# Nanobody substitutions against EthD

The target was the ethyl tert-butyl ether degradation protein EthD from Sphingomonadales.

Target sequence: MAKLIVYYPRHEGHKFDRDYYKGTHMDVVNDAWGPHGLTGADVSWPYDDSQPFACLVALNFGSQDEIDAALGSPGTPGVLADVARFTDIEPAIYRTA

Starting nanobody, numbered sequentially: QVQLVESGGSLVQPGGSLRLSCAASGRTSSILFTGWFRQAPGKEREFVAAINRSGDETNYADSAKGRFTLSRDNTKNTVYLQMNSLKPDDTAVYYCAAVALTSRGFREILVLYWGQGTQVTVSS

Predicted complex (target, then binder):
């Protein structure tokens, strides 16, 4: 089991549309990365406005090889293009064992 | 930074062929994969095809399967789209796109780069 953590570091005046993210954006992610072993997404919202991230999601994969395949897959540009639909924050990543 | 420059767009007759090129420059080692999208007038930009860094995984939209072929030349940092059996419906501006990982401090950021586009017109 491996996780790809995607997180969105705050900046002053940032925008983040939570409803779009949970709905439409997650549909885009599942369509793009489901074929590459994505089995689930655990979305976390900041407790309050003092937290450093506007959102953090843990994307569950079966292996690091599947994460590599997903990130390098043809669907990934569509995932990244969709980011502008819900936030002006550049997504950062962190890979767990 | 990564820069993408498309070339090869032209006017061709139905049934004809074209090869589009996407030359990448800058921090090209950070690219995870390169792909092609297209946008016809009045329509949304749509996926055409993509190839990963190693060249061993390709994906094609249904409209491109059997007619379009991706290839890459890593010595030139260039991805090619060979388009055969062209139809009027293939008329569009074709955009190269690349997904890359870049470092910003101690963070790794996924970034999407676009080229400026090259016009393909399929007409009698």
């Amino acid at each position: 089991m491996a996780k790809l953590i995607v997180y969105y570091p705050r900046h002053e005046g940032h925008k983040f549309d939570r409803d779009y993210y949970k709905g439409t954006h997650m549909d885009v992610v599942n369509d793009a990365w489901g074929p590459h072993g994505l089995t689930g997404a655990d979305v976390s919202w900041p407790y309050d406005d003092s937290q450093p991230f506007a959102c953090l999601v843990a994307l569950n994969f079966g292996s690091q090889d599947e994460i590599d395949a997903a990130l390098g897959s043809p669907g990934t540009p569509g995932v990244l293009a969709d980011v502008a639909r819900f936030t002006d924050i550049e997504p950062a990543i962190y890979r767990t064992a | 930074q990564v820069q993408l420059v498309e070339s090869g767009g032209s006017l061709v007759q139905p049934g004809g062929s074209l090869r589009l090129s996407c030359a990448a420059s800058g921090r090209t080692s950070s690219i995870l994969f390169t792909g092609w999208f297209r946008q016809a007038p009045g329509k949304e930009r749509e996926f055409v095809a993509a190839i990963n860094r190693s060249g061993d995984e390709t994906n094609y939209a249904d409209s491109a399967k059997g007619r379009f072929t991706l290839s890459r030349d890593n010595t030139k940092n260039t991805v090619y789209l060979q388009m055969n059996s062209l139809k009027p419906d293939d008329t569009a501006v074709y955009y190269c796109a690349a997904v890359a990982l870049t470092s910003r401090g101690f963070r790794e950021i996924l970034v999407l780069y676009w080229g400026q586009g090259t016009q393909v017109t399929v007409s009698s």

No design was made or tested; all structures and binding effects are predictions.

## CDR3 at the target's strand and helix

The model suggested that R107T with L110S left affinity far lower than at the start, and it could not place the variant reliably. In CDR3, R107 had rested against target Y7, P9 and A92, while L110 touched target L80 and I93 and shared a backbone hydrogen bond with P91. Both became small and polar, so neither could be blamed alone.

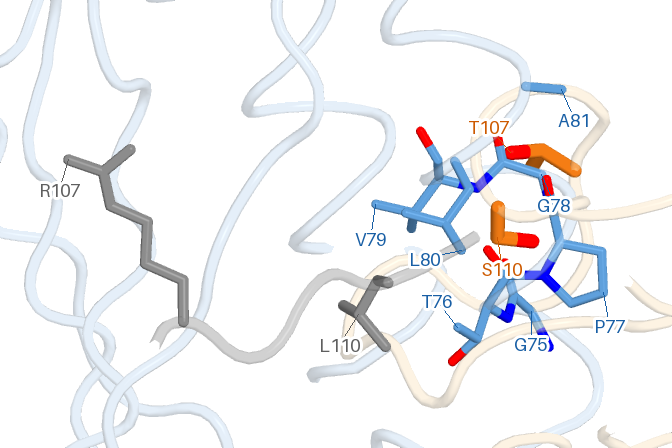
L110S and R107T, overlaid on the earlier pose near target residues G75 to A81, with old side chains gray, new ones orange and the target blue. Here and below, any dashes link polar atoms that lie close in one sampled model; the discussion ignores those that don't recur across predictions.

The binder bearing L110R alone was predicted to underperform the starting design by a wide margin, again with no dependable pose. Leucine suited the nonpolar surface of target L80 and I93, where a charged arginine was presumably hard to accommodate.

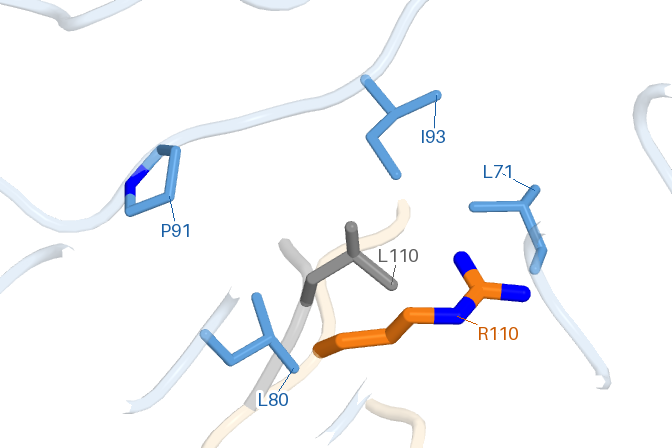
L110R beside target L71, L80, P91 and I93.

## CDR2 and the helix side of the site

The E57K variant's predicted affinity stayed about level with that of the starting design, which remained the working design. In CDR2, E57 had only grazed target A69, and lysine found no lasting partner. Charge seemed to matter little at this peripheral position.

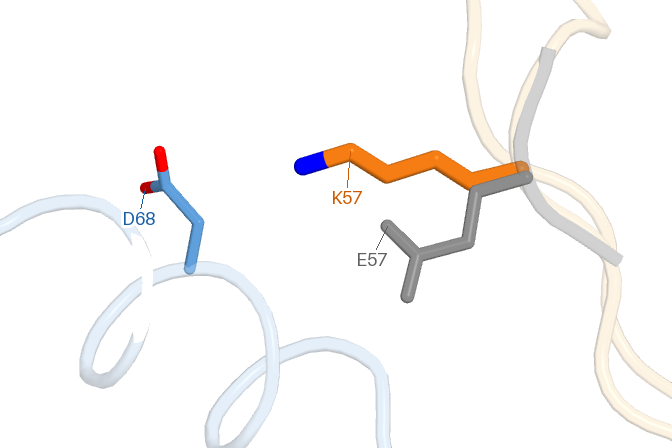
E57K near target D68, with the old binder overlaid on the new pose.

Introducing L112V brought a predicted decline in binding and left the pose uncertain. L112 in CDR3 had covered target P77, L80 and A81 along a helix. Valine is also hydrophobic, but it may have been too short to span that patch.

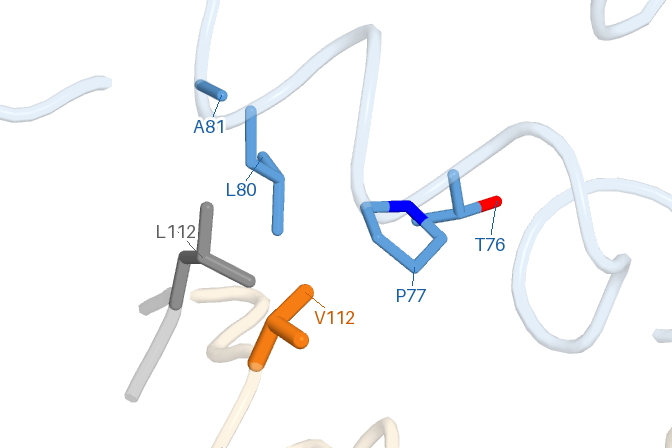
L112V beside target T76, P77, L80 and A81.

## The CDR3 flanks and their neighbours

S30D with I109Y was predicted to improve binding, and this candidate became the working design. Position 30 in CDR1 had no stable target contact before or after. In CDR3, tyrosine kept the isoleucine's contacts with target E90 and A92 but gave up P91. Elsewhere, framework E44 gained a salt bridge to target R85 and framework F37 reached target A81, while binder L112 lost target P77. Tyrosine's broad ring may have suited the surface, but neither substitution was tried alone.

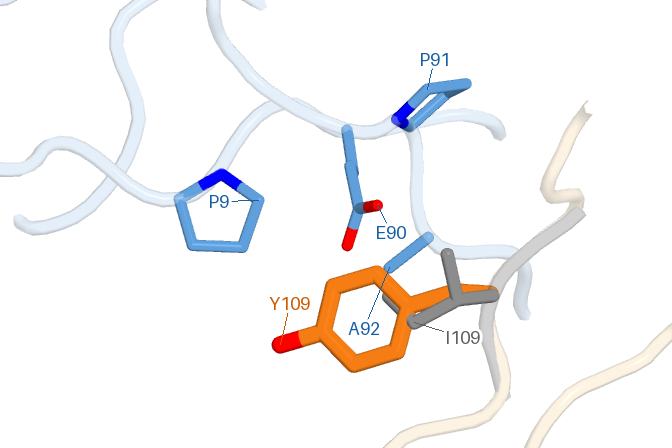
I109Y beside target P9, E90, P91 and A92.

The model suggested that L112K left affinity lower than in the working design. Leucine had been touching target L80 and A81; lysine kept L80, lost A81, and met P77, hydrogen bonding to its backbone. The salt bridge from binder E44 to target R85 also disappeared. The new hydrogen bond apparently did not repay the cost of a charge on this nonpolar patch.

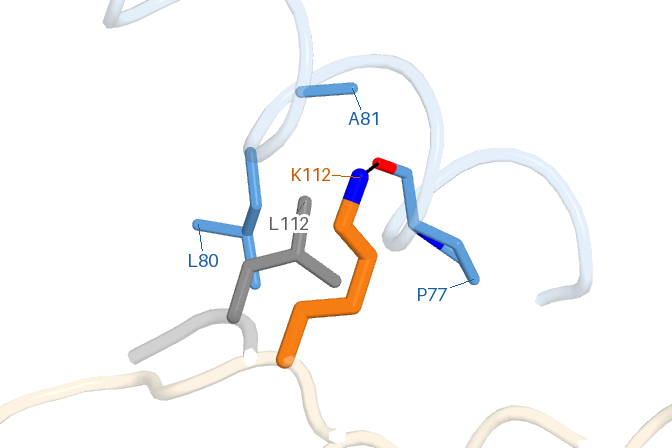
L112K beside target P77, L80 and A81.

The binder bearing R107V was predicted to perform like the working design, and it was not carried forward. Arginine had lain against target Y7 and P9, whereas valine only brushed Y7 and A92. The arginine therefore seemed dispensable, which made L110S the likelier cause of the first candidate's decline.

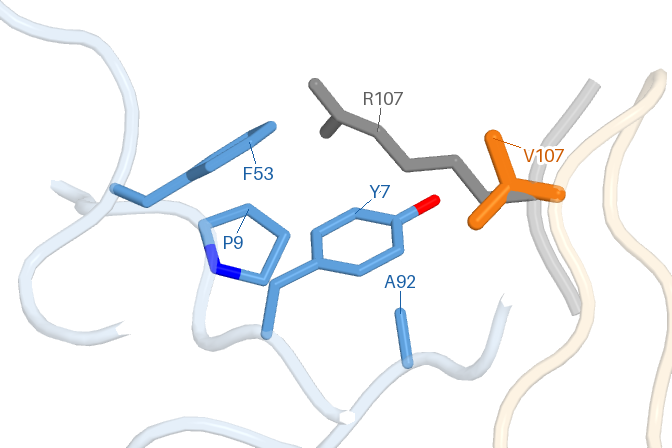
R107V near target Y7, P9, F53 and A92.

The L112Y variant's computed affinity sank below that of the working design. Tyrosine met target T76, P77 and L80 in place of L80 and A81, and the pose shifted, taking binder F33 away from target S73, P74 and P77. With shorter, charged and bulkier replacements all faring worse, this patch appeared to favor leucine's particular size and shape.

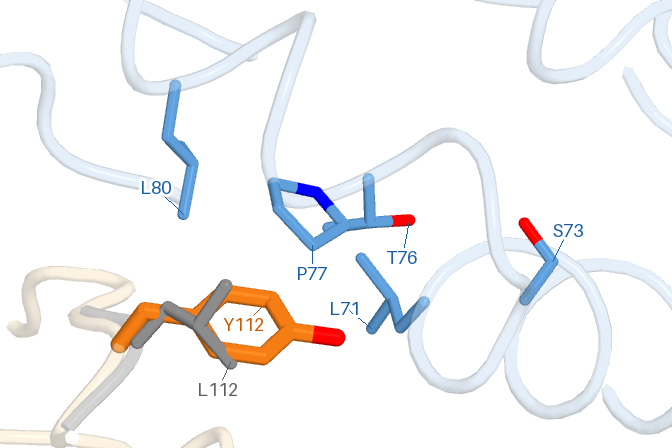
L112Y near target T76, P77 and L80, with the old binder overlaid on the new pose.

## CDR1, CDR2 and the loop around target P74

Introducing F33Y and Y109R together brought a steep predicted decline in binding, with no trustworthy pose. F33 in CDR1 had sat against target G72, S73, P74 and P77, and binder Y109 against target E90 and A92. An added hydroxyl might have crowded the first site, or arginine might have replaced the ring poorly at the second, despite the nearby acid. The pair could not distinguish these explanations.

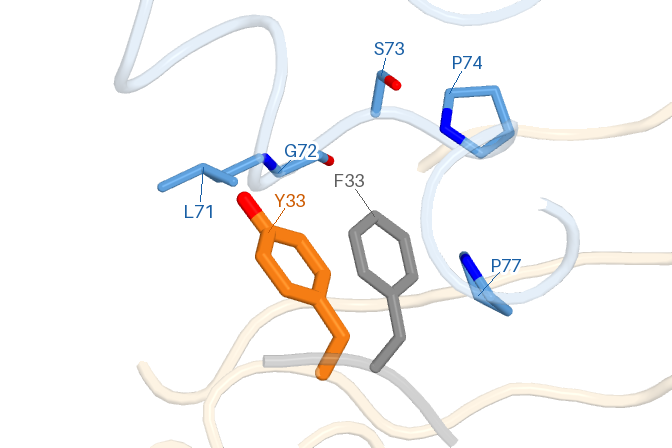
F33Y beside target L71, G72, S73, P74 and P77.

N52Y with R107F was predicted to impair binding. In CDR2, N52 had just skimmed target G72, whereas tyrosine pressed against G72, S73 and P74. Phenylalanine at binder position 107 kept target Y7 but lost P9, and binder L110 lost target I93. Either ring could have disturbed the fit; wider contact with the loop did not ensure a better candidate.

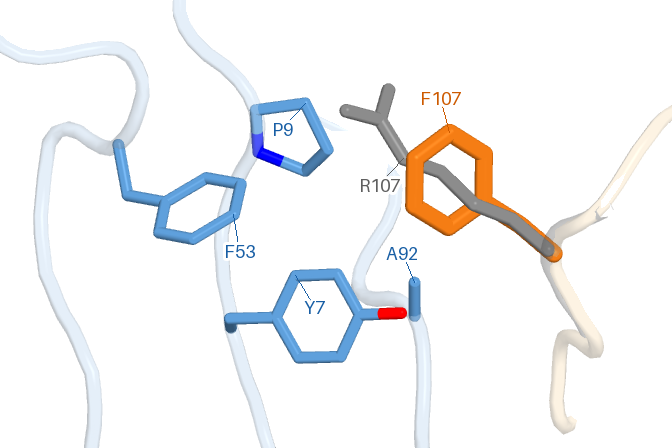
R107F near target Y7, P9, F53 and A92.

The model suggested that T34H left affinity much higher than before, and it joined S30D and I109Y in the working design. Neither residue at this CDR1 position held a steady contact with the target. Framework F47 regained target P74 and binder L112 regained target P77, while several contacts lapsed, including the salt bridge to target R85. These exchanges did not explain so large a gain; histidine may have acted indirectly, by shaping the binder's loops.

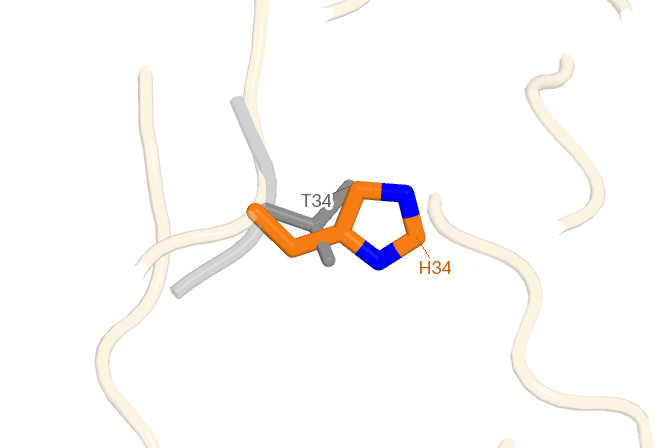
T34H, with the old binder overlaid on the new pose and no target residue close enough to draw.

## The strand edge at target I93

The binder bearing E108L was predicted to match the working design, which stayed unchanged. E108 in CDR3 had shared a backbone hydrogen bond with target I93. Leucine preserved it and also nestled against I93, but binder L110 lost its backbone bond to target P91. Since position 108 bonded through its main chain, its side chain plausibly mattered little.

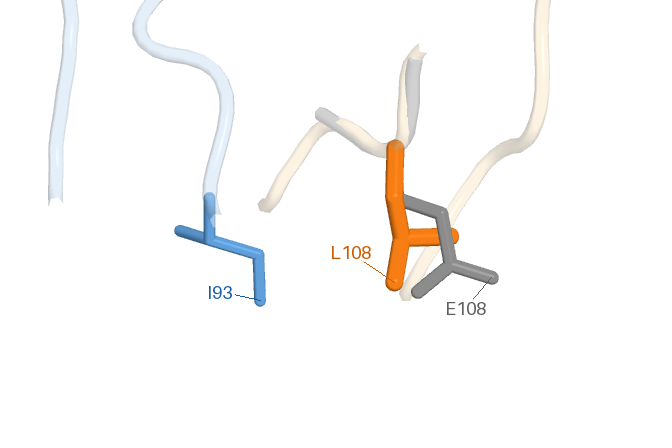
E108L beside target I93.

## The target's P74 loop and E90 edge

With F33H and N59L, modelled affinity stayed about level with that of the working design, and neither was retained. Histidine hydrogen bonded to the backbone of target L71, G72 and S73, and traded the phenylalanine's contact with P74 for T76. Leucine in CDR2 touched target P74 as asparagine had. The new bonds brought no net benefit, perhaps because they merely replaced bonds to water, though the two substitutions could also have offset each other.

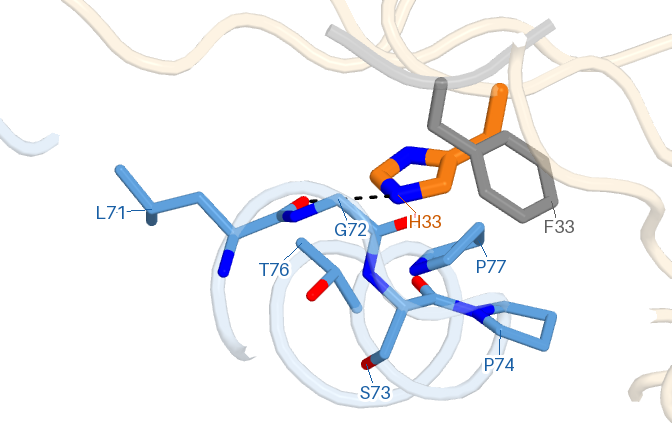
F33H beside target L71, G72, S73, P74, T76 and P77.

Introducing N59R brought a predicted decline in binding. Arginine kept the contact with target P74 and extended to G75, but binder L32, F47 and V99 lost target L71, P74 and T76, respectively. The long, charged side chain had no acidic partner there and may have unsettled its neighbours.

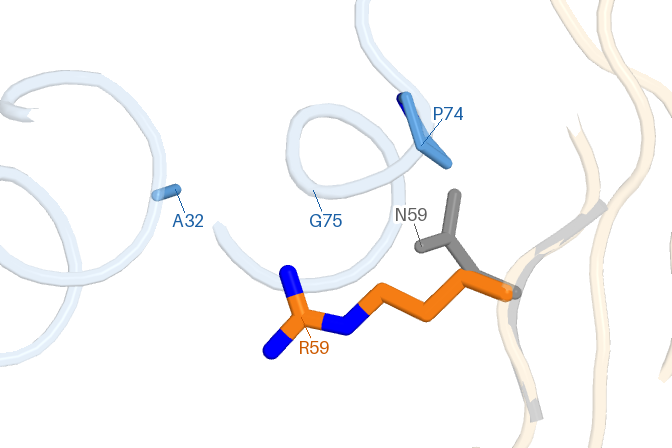
N59R near target A32, P74 and G75, with the old binder overlaid on the new pose.

R107G with Y109N was predicted to weaken binding. Glycine retained only a glancing contact with target Y7 and lost P9. Asparagine hydrogen bonded to target E90 and touched P91 and A92, where tyrosine had lain against E90 and A92. Because valine had been tolerated at binder position 107, losing the ring was a plausible cause, although glycine could also have loosened CDR3.

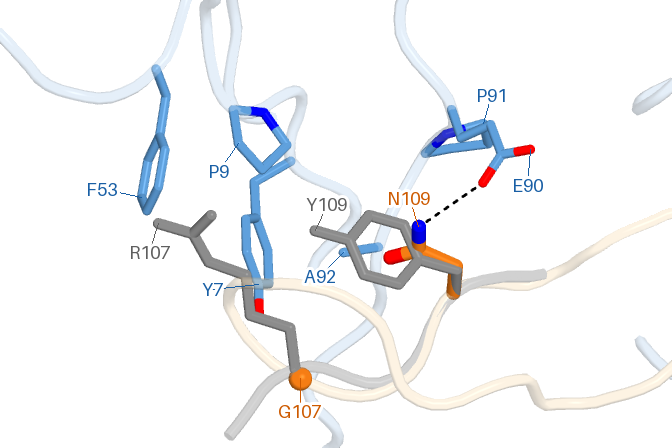
Y109N and R107G near target Y7, P9, E90, P91 and A92.

The model suggested that F33S left affinity higher than before, and it entered the working design. Phenylalanine had leaned on target G72, S73, P74 and P77; serine made only faint contact with G72, S73 and P77. Binder A50 took over from F47 at target P74, F37 regained target A81, and the salt bridge from binder E44 to target R85 returned. Removing the ring may have let the surrounding surface settle more comfortably, consistent with the lack of gain in the candidates carrying tyrosine or histidine here.

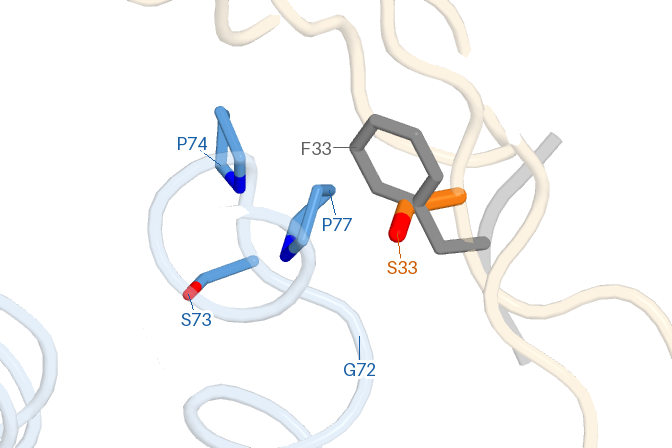
F33S beside target G72, S73, P74 and P77.

## The interface as a whole

The best design carried S30D, F33S, T34H and I109Y. Its predicted binding was far better than at the start, and its interface was modelled with confidence.

Final sequence: QVQLVESGGSLVQPGGSLRLSCAASGRTSDILSHGWFRQAPGKEREFVAAINRSGDETNYADSAKGRFTLSRDNTKNTVYLQMNSLKPDDTAVYYCAAVALTSRGFREYLVLYWGQGTQVTVSS

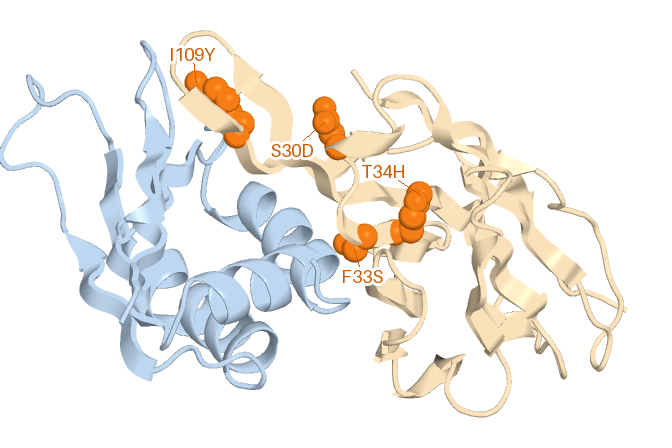
The final complex, with the target pale blue, the binder pale orange and the side chains changed from the start as orange spheres.

The predictions favored nonpolar cover for target L71, P77, L80 and A81, supplied by binder L32, F37, V99, L110 and L112. Leucine was preferred at 110 and 112: arginine at the former, and valine, lysine or tyrosine at the latter, were substitutions to avoid.

Along the target's P91 to I93 edge, the favored arrangement had backbone hydrogen bonds from binder positions 108 and 110, with tyrosine at 109 against target E90 and A92, though that tyrosine's contribution was never isolated. Position 107 tolerated valine, and 108 leucine. Binder R104 and E44 formed salt bridges with target E90 and R85, but the R85 bridge was absent from one candidate with a large predicted gain and appeared optional.

Around target P74, the predictions favored modest side chains: serine at binder position 33, alongside the original A50, N52 and N59. Arginine at 59 was disfavored, as was the pair that put tyrosine at 52. The largest predicted step came from histidine at 34, which had no steady target contact, so residues behind the interface deserved as much attention as added contacts.